The target is lipoate--protein ligase from Alcaligenes, or possibly one domain of it: MHAEYKVPGGKLVVIDLDVKDHMIEQARLSGDFFLEPPEALSLINQALQGLSVNSSAEEIAAHVSRALPKDIEMFGLDPQAIGVVVRRALA

The starting binder is a nanobody (VHH) of 123 residues: EVQLVESGGGLVQPGGSLTLSCAASGFIDAPYMNAWYRQAPGKKRELVAYISNRGSTYYMDSVKGRFTISRDNAKNSVYLQMNSLRAEDTAVYYCAKYYILRDGGTNEAKWYWGQGTLVTVSS

The predicted pose of the binder on its target:
């Protein structure tokens, strides 16, 4: 499953999902955004793993936000944008 | 292995200009982003600018309108044009490359860093 989202005031965000048993099995986030430190990408992908395909964009965003340390820096995306693009891929 | 070598640092007066260069060598077989970071003494390293694989750019607020990041793919090089330099721009500047390897259904982020080049802005 694949979707793209150009964040207003931000960057292009791309998601690829593998779904199994009505849950996200694997997630692969990419795009023109920038993350510091580099481990933030893996943390986001891990946070998306196991989420129900029926999760709302807001529920996905809240879950990602809770999974990330507060000192992570995101440039050109935020957890809400991740929620939007994942919801689009699941639609 | 990717190696990054920065150059172009030095001593410059306030209001002056410098061009930093970052030459890359080694095997790069993936799309990647290029970034410039800086670290002043006693401060955290901070992102100054980046250019994405597709050419989209970002600048931190304090350098917008003064700094320009660019890339020359033929020379495998990235540049930071710094104009209207201020004392607060004094730092060691680092070139970085960031890319995502996609294999077998996973993504991994890889970072490569240069050794840094010193920029001193002083009267």

The site is built largely from strands, which carry polar residues such as Gln26, Arg28 and Glu36 and hydrophobic ones such as Phe34, Leu35 and Phe75. The target also presents Asp32 and Phe33 in a loop, and Pro38, Leu41, Ser42 and Asn45 in helical segments. All structures and binding effects described here are inferred by computation, and none is measured. Numbering is sequential along each chain and follows no antibody scheme. Every mutation is in the binder and is judged against the current lead, initially the starting design.

The variant p.Arg54Ser gives a predicted loss. It replaces a long, positively charged CDR2 side chain with a short neutral one. Neither the variant nor the starting design can be placed reliably on the target, so no particular contact explains the result.

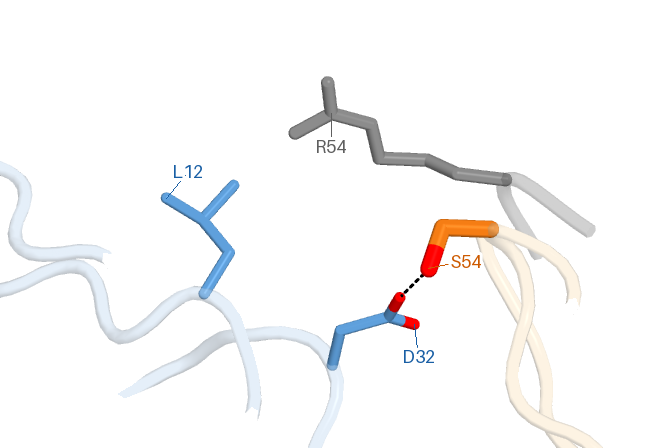
The p.Arg54Ser mutation, with the old side chain in gray, the new one in orange and target residues Leu12 and Asp32 in blue. Dashes in these pictures mark polar contacts in a single prediction; the text follows the consensus of the predictions, so the two can differ.

The pair p.Tyr50Arg + p.Arg54Tyr is disfavored by the calculation. An aromatic ring and a positive charge trade places within CDR2, but the binding mode stays uncertain and the two effects cannot be separated.

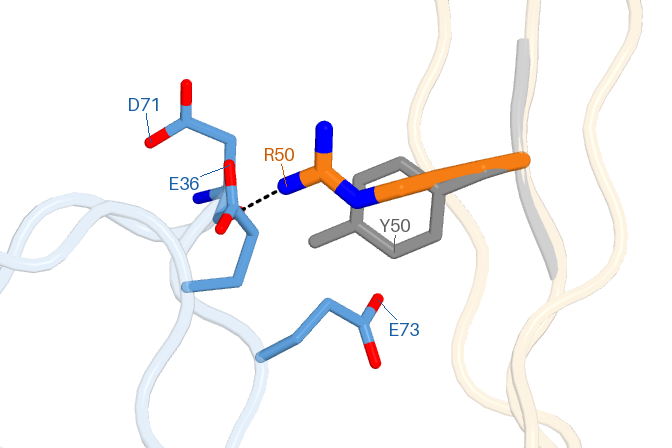
The p.Tyr50Arg mutation with target Glu36, Asp71 and Glu73, the old binder superposed on the new pose.

With p.Tyr50Trp, predicted binding is weaker. The position remains aromatic while the ring grows and loses its hydroxyl, and there is no dependable geometry to show which difference matters.

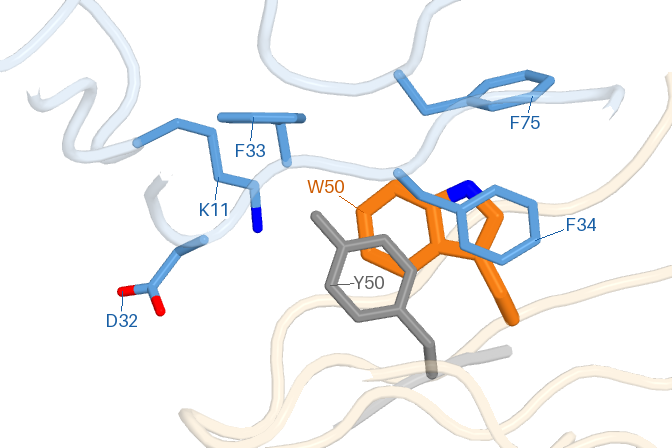
The p.Tyr50Trp mutation with target Lys11, Asp32, Phe33, Phe34 and Phe75.

Combining p.Ser56Gly + p.Tyr98Met brings a predicted loss. CDR2 gives up a hydroxyl, and CDR3 exchanges a ring for a flexible chain. The complex remains poorly defined, and either mutation could be responsible.

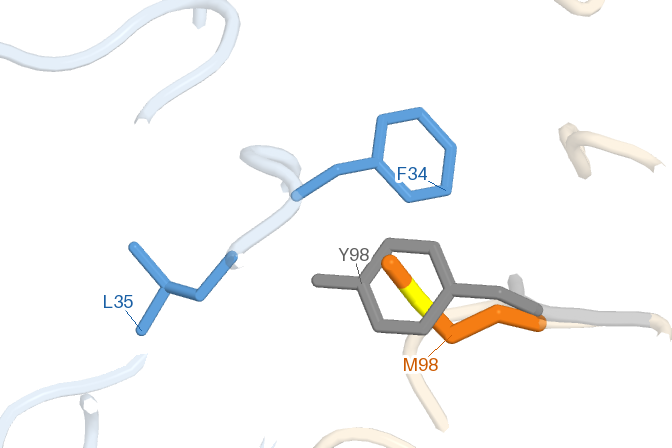
The p.Tyr98Met mutation with target Phe34 and Leu35, the old binder superposed on the new pose.

The variant p.Asn107Trp is disfavored. A bulky indole in place of this small CDR3 amide leaves the binder's orientation unsettled, so contacts offer no explanation.

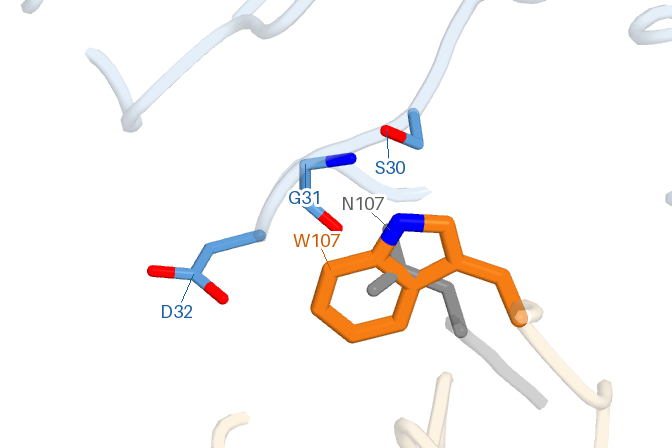
The p.Asn107Trp mutation with target Ser30, Gly31 and Asp32, the old binder superposed on the new pose.

For p.Ser52Lys, predicted binding is again weaker. Lysine adds length and positive charge to CDR2, but the model is too uncertain to show how either is received.

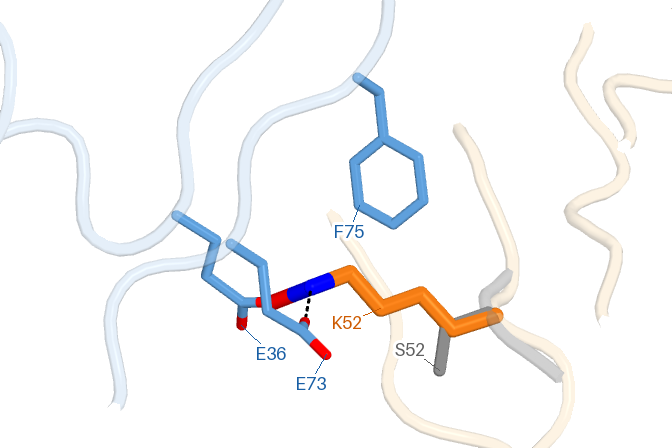
The p.Ser52Lys mutation with target Glu36, Glu73 and Phe75, the old binder superposed on the new pose.

Together, p.Arg54Asn + p.Asn107Gln produce a predicted loss. One removes a charge and the other lengthens an amide side chain, with no trustworthy interface to distinguish their roles. The starting design remains the current lead.

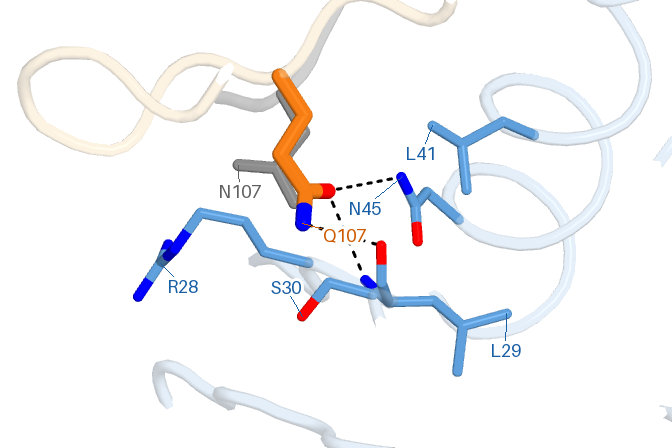
The p.Asn107Gln mutation with target Arg28, Leu29, Ser30, Leu41 and Asn45.

The variant p.Trp111Pro gives a large predicted gain and becomes the current lead. The nanobody now takes a well-defined position on the target, although its Pro111 only grazes target Glu39. So slight a contact is unlikely to explain the gain. Proline restricts the backbone and may hold CDR3 in a suitable shape, or removing the bulky tryptophan may clear an obstruction.

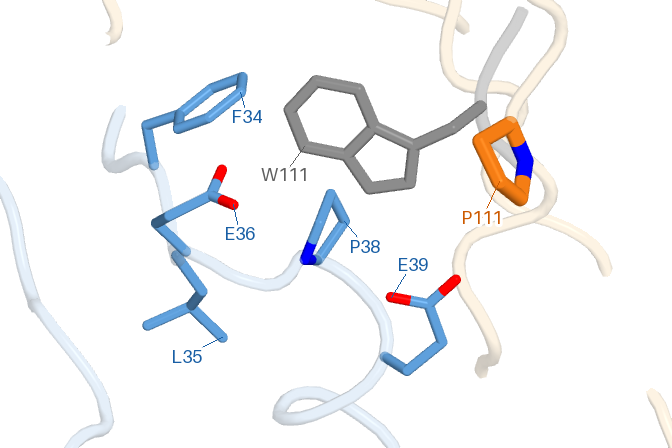
The p.Trp111Pro mutation with target Phe34, Leu35, Glu36, Pro38 and Glu39.

With p.Thr106Val, predicted binding is essentially unchanged, and the mutation is not kept. In CDR3, Thr106 hydrogen-bonds to the backbone of target Ala27 and to target Asn45. Valine, similar in shape but without a hydroxyl, merely brushes target Gln26 and Arg28. A new hydrogen bond from binder Asn107 to target Asn45 may offset what is lost.

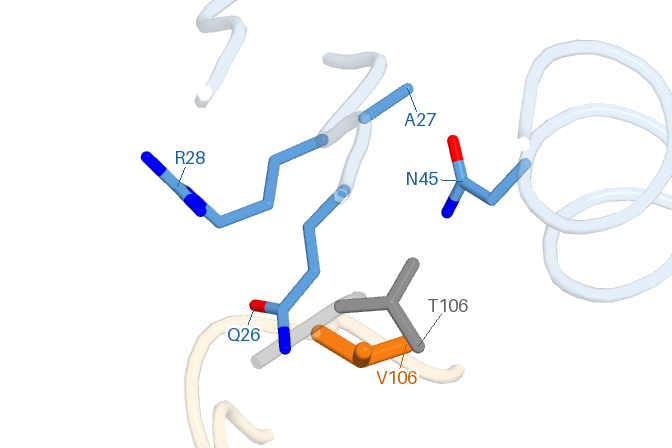
The p.Thr106Val mutation with target Gln26, Ala27, Arg28 and Asn45.

The variant p.Tyr50Leu is strongly disfavored by the calculation. Binder Tyr50 hydrogen-bonds to the backbone of target Asp32 and rests against target Phe34, whereas with leucine the complex can no longer be modelled reliably. Leucine is hydrophobic but has neither ring nor hydroxyl. Since tryptophan was also disfavored in the starting background, the position seems to suit tyrosine's particular combination of shape and hydrogen bonding.

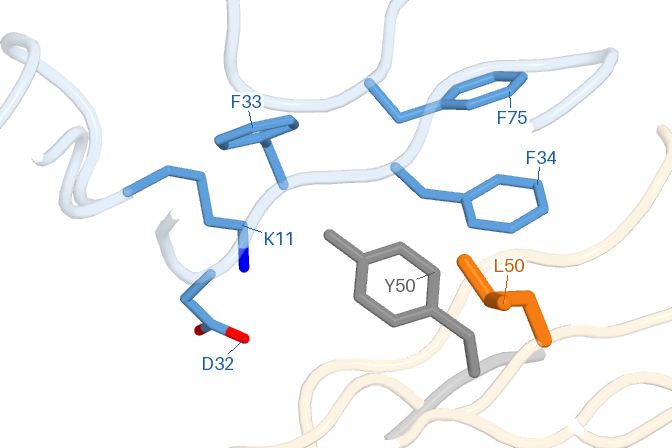
The p.Tyr50Leu mutation with target Lys11, Asp32, Phe33, Phe34 and Phe75.

For p.Thr106Ser + p.Ala109Tyr, predicted binding is stronger, and both mutations enter the current lead. Serine preserves threonine's hydrogen bonds to the target's Ala27 backbone and Asn45. Further along CDR3, alanine touched only target Pro38, while tyrosine spreads across target Leu35, Pro38 and Leu41. Binder Asn107 also gains a hydrogen bond to target Asn45, and binder Pro111 settles against target Pro38. Fuller coverage of this hydrophobic patch is a plausible cause, but neither mutation is tested alone.

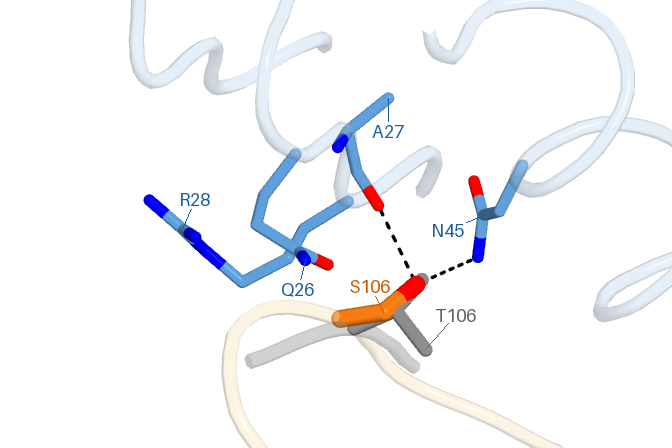
The p.Thr106Ser mutation with target Gln26, Ala27, Arg28 and Asn45.

Introducing p.Gly105Arg causes a predicted loss. This CDR3 position keeps its backbone hydrogen bond to target Arg28, and the new side chain lies against target Gln26. However, binder Ser106 loses its bonds to the target's Ala27 backbone and Asn45. A long cationic side chain near the target's own arginine may shift the loop, costing more than the added contact returns.

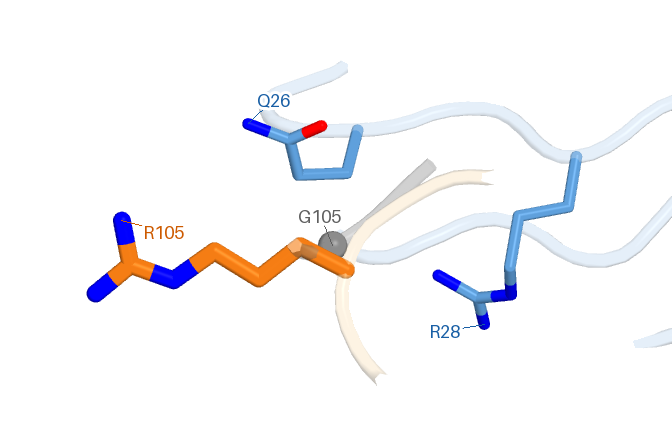
The p.Gly105Arg mutation with target Gln26 and Arg28.

The variant p.Asn107Leu is about neutral in the calculation and is not carried forward. Leucine retains asparagine's packing against target Arg28 and its backbone hydrogen bond to target Asn45. The amide's bonds to the target's Leu29 backbone and Asn45 disappear, as does a contact between binder Arg54 and target Leu12. The amide may contribute little overall, perhaps because it must shed water to form those bonds.

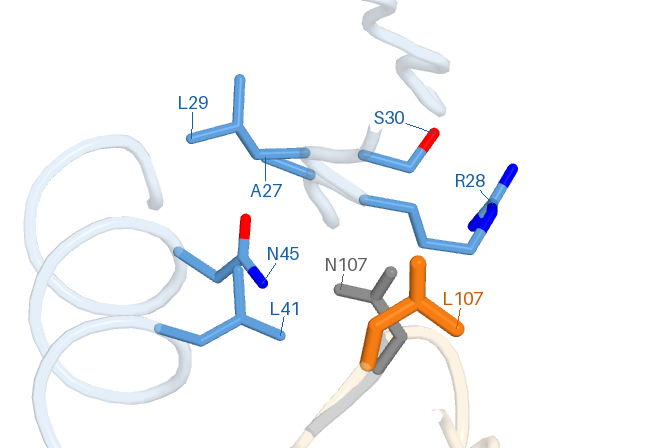
The p.Asn107Leu mutation with target Ala27, Arg28, Leu29, Ser30, Leu41 and Asn45.

With p.Ser106Val, predicted binding is weaker. Serine's hydrogen bonds to the target's Ala27 backbone and Asn45 give way to glancing contact with target Gln26 and Arg28. Valine was tolerated earlier in place of threonine, when binder Asn107 gained a bond to target Asn45, but here that neighbor loses its backbone bond to the same residue. The cost of removing the hydroxyl may therefore depend on whether the surrounding loop compensates.

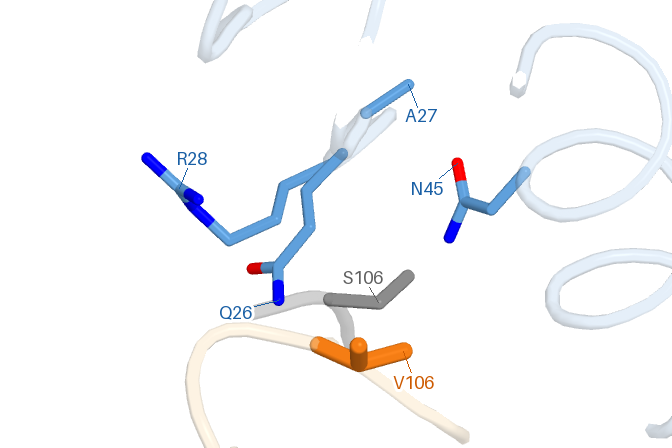
The p.Ser106Val mutation with target Gln26, Ala27, Arg28 and Asn45.

The variant p.Tyr98Asp gives a large predicted loss. The binder's tyrosine lies against target Phe34 and Pro38, and with aspartate no convincing binding mode remains. A short carboxylate probably cannot cover this nonpolar surface, and it may also be repelled by nearby target Glu36.

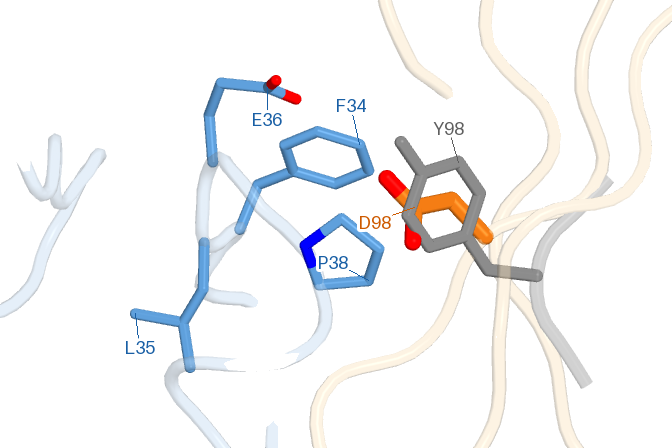
The p.Tyr98Asp mutation with target Phe34, Leu35, Glu36 and Pro38, the variant superposed on the earlier design's pose.

The variant p.Glu108Tyr is favored by the calculation and becomes the current lead. At this CDR3 position, glutamate and tyrosine alike make only marginal contact with target Leu41 and Ser42, so direct contacts do not explain the gain. Binder Gly105 acquires a backbone hydrogen bond to target Gln26, which suggests a small adjustment of the loop.

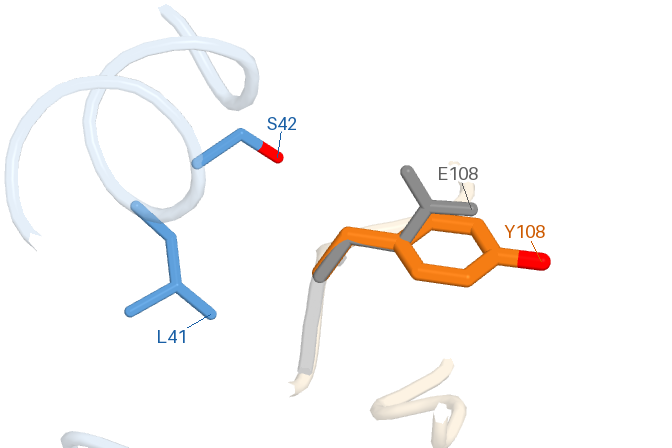
The p.Glu108Tyr mutation with target Leu41 and Ser42.

Introducing p.Gly105Asn leaves predicted binding about the same, and glycine is retained. Asparagine keeps the backbone hydrogen bond to target Gln26, adds one to target Arg28, hydrogen-bonds to target Asp18 and sits against both Asp18 and Gln26. These additions bring no evident benefit, possibly because burying polar groups or giving up glycine's backbone freedom cancels them.

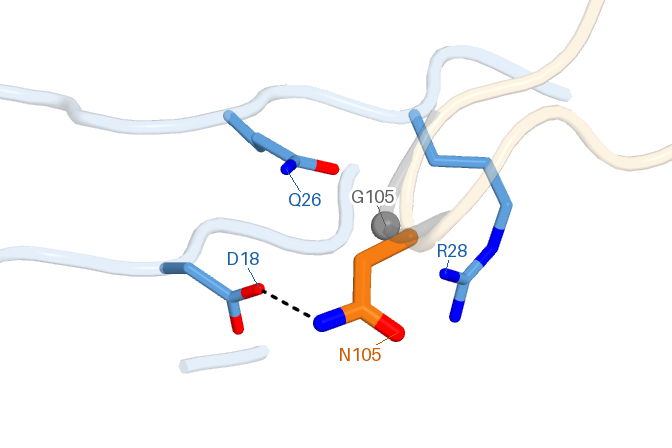
The p.Gly105Asn mutation with target Asp18, Gln26 and Arg28.

The best design of the series carries p.Thr106Ser + p.Glu108Tyr + p.Ala109Tyr + p.Trp111Pro, all in CDR3. Its interface is confidently modelled, and its predicted binding is far stronger than that of the starting design.

Its sequence is: EVQLVESGGGLVQPGGSLTLSCAASGFIDAPYMNAWYRQAPGKKRELVAYISNRGSTYYMDSVKGRFTISRDNAKNSVYLQMNSLRAEDTAVYYCAKYYILRDGGSNYYKPYWGQGTLVTVSS

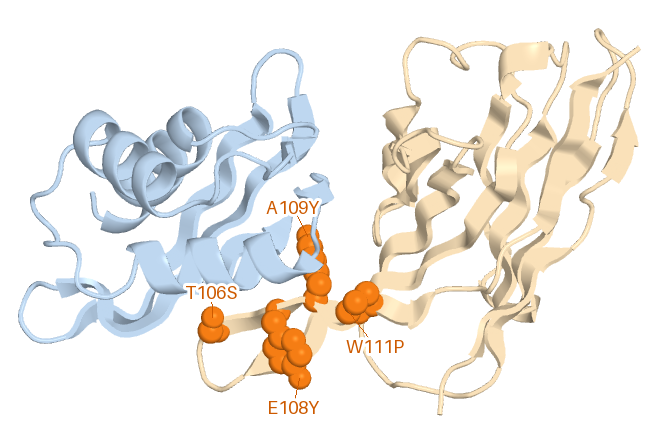
The whole final complex, with the target in pale blue, the binder in pale orange and the side chains that differ from the start as orange spheres.

The predictions favor a binder that covers the target's hydrophobic surface around Phe34 and Pro38 with aromatic side chains. Binder Tyr50 and Tyr98 have the clearest support: both lie against target Phe34, and they hydrogen-bond to the target's Asp32 backbone and Glu36, respectively. Binder Met33, Ala35, Tyr37 and Leu47 also surround target Phe34, though none is varied. Binder Tyr109, favored jointly with Ser106, extends the coverage to target Leu35 and Leu41.

Around this core, the predictions favor keeping the polar contacts. In the final model, binder Ser52 hydrogen-bonds to target Asp32, binder Arg54 forms a salt bridge with it, and binder Ser56 bonds to target Lys11. A small hydroxyl side chain at binder position 106 suits target Ala27 and Asn45, while position 105 accepts glycine or asparagine and position 107 accepts asparagine or leucine. Proline at 111 and tyrosine at 108 are favored despite little direct contact, perhaps through the shape of CDR3. The calculations argue against replacing the binder's tyrosines at 50 and 98, removing its arginine at 54, placing long cationic side chains at 52 or 105, and using tryptophan at 107 or 111.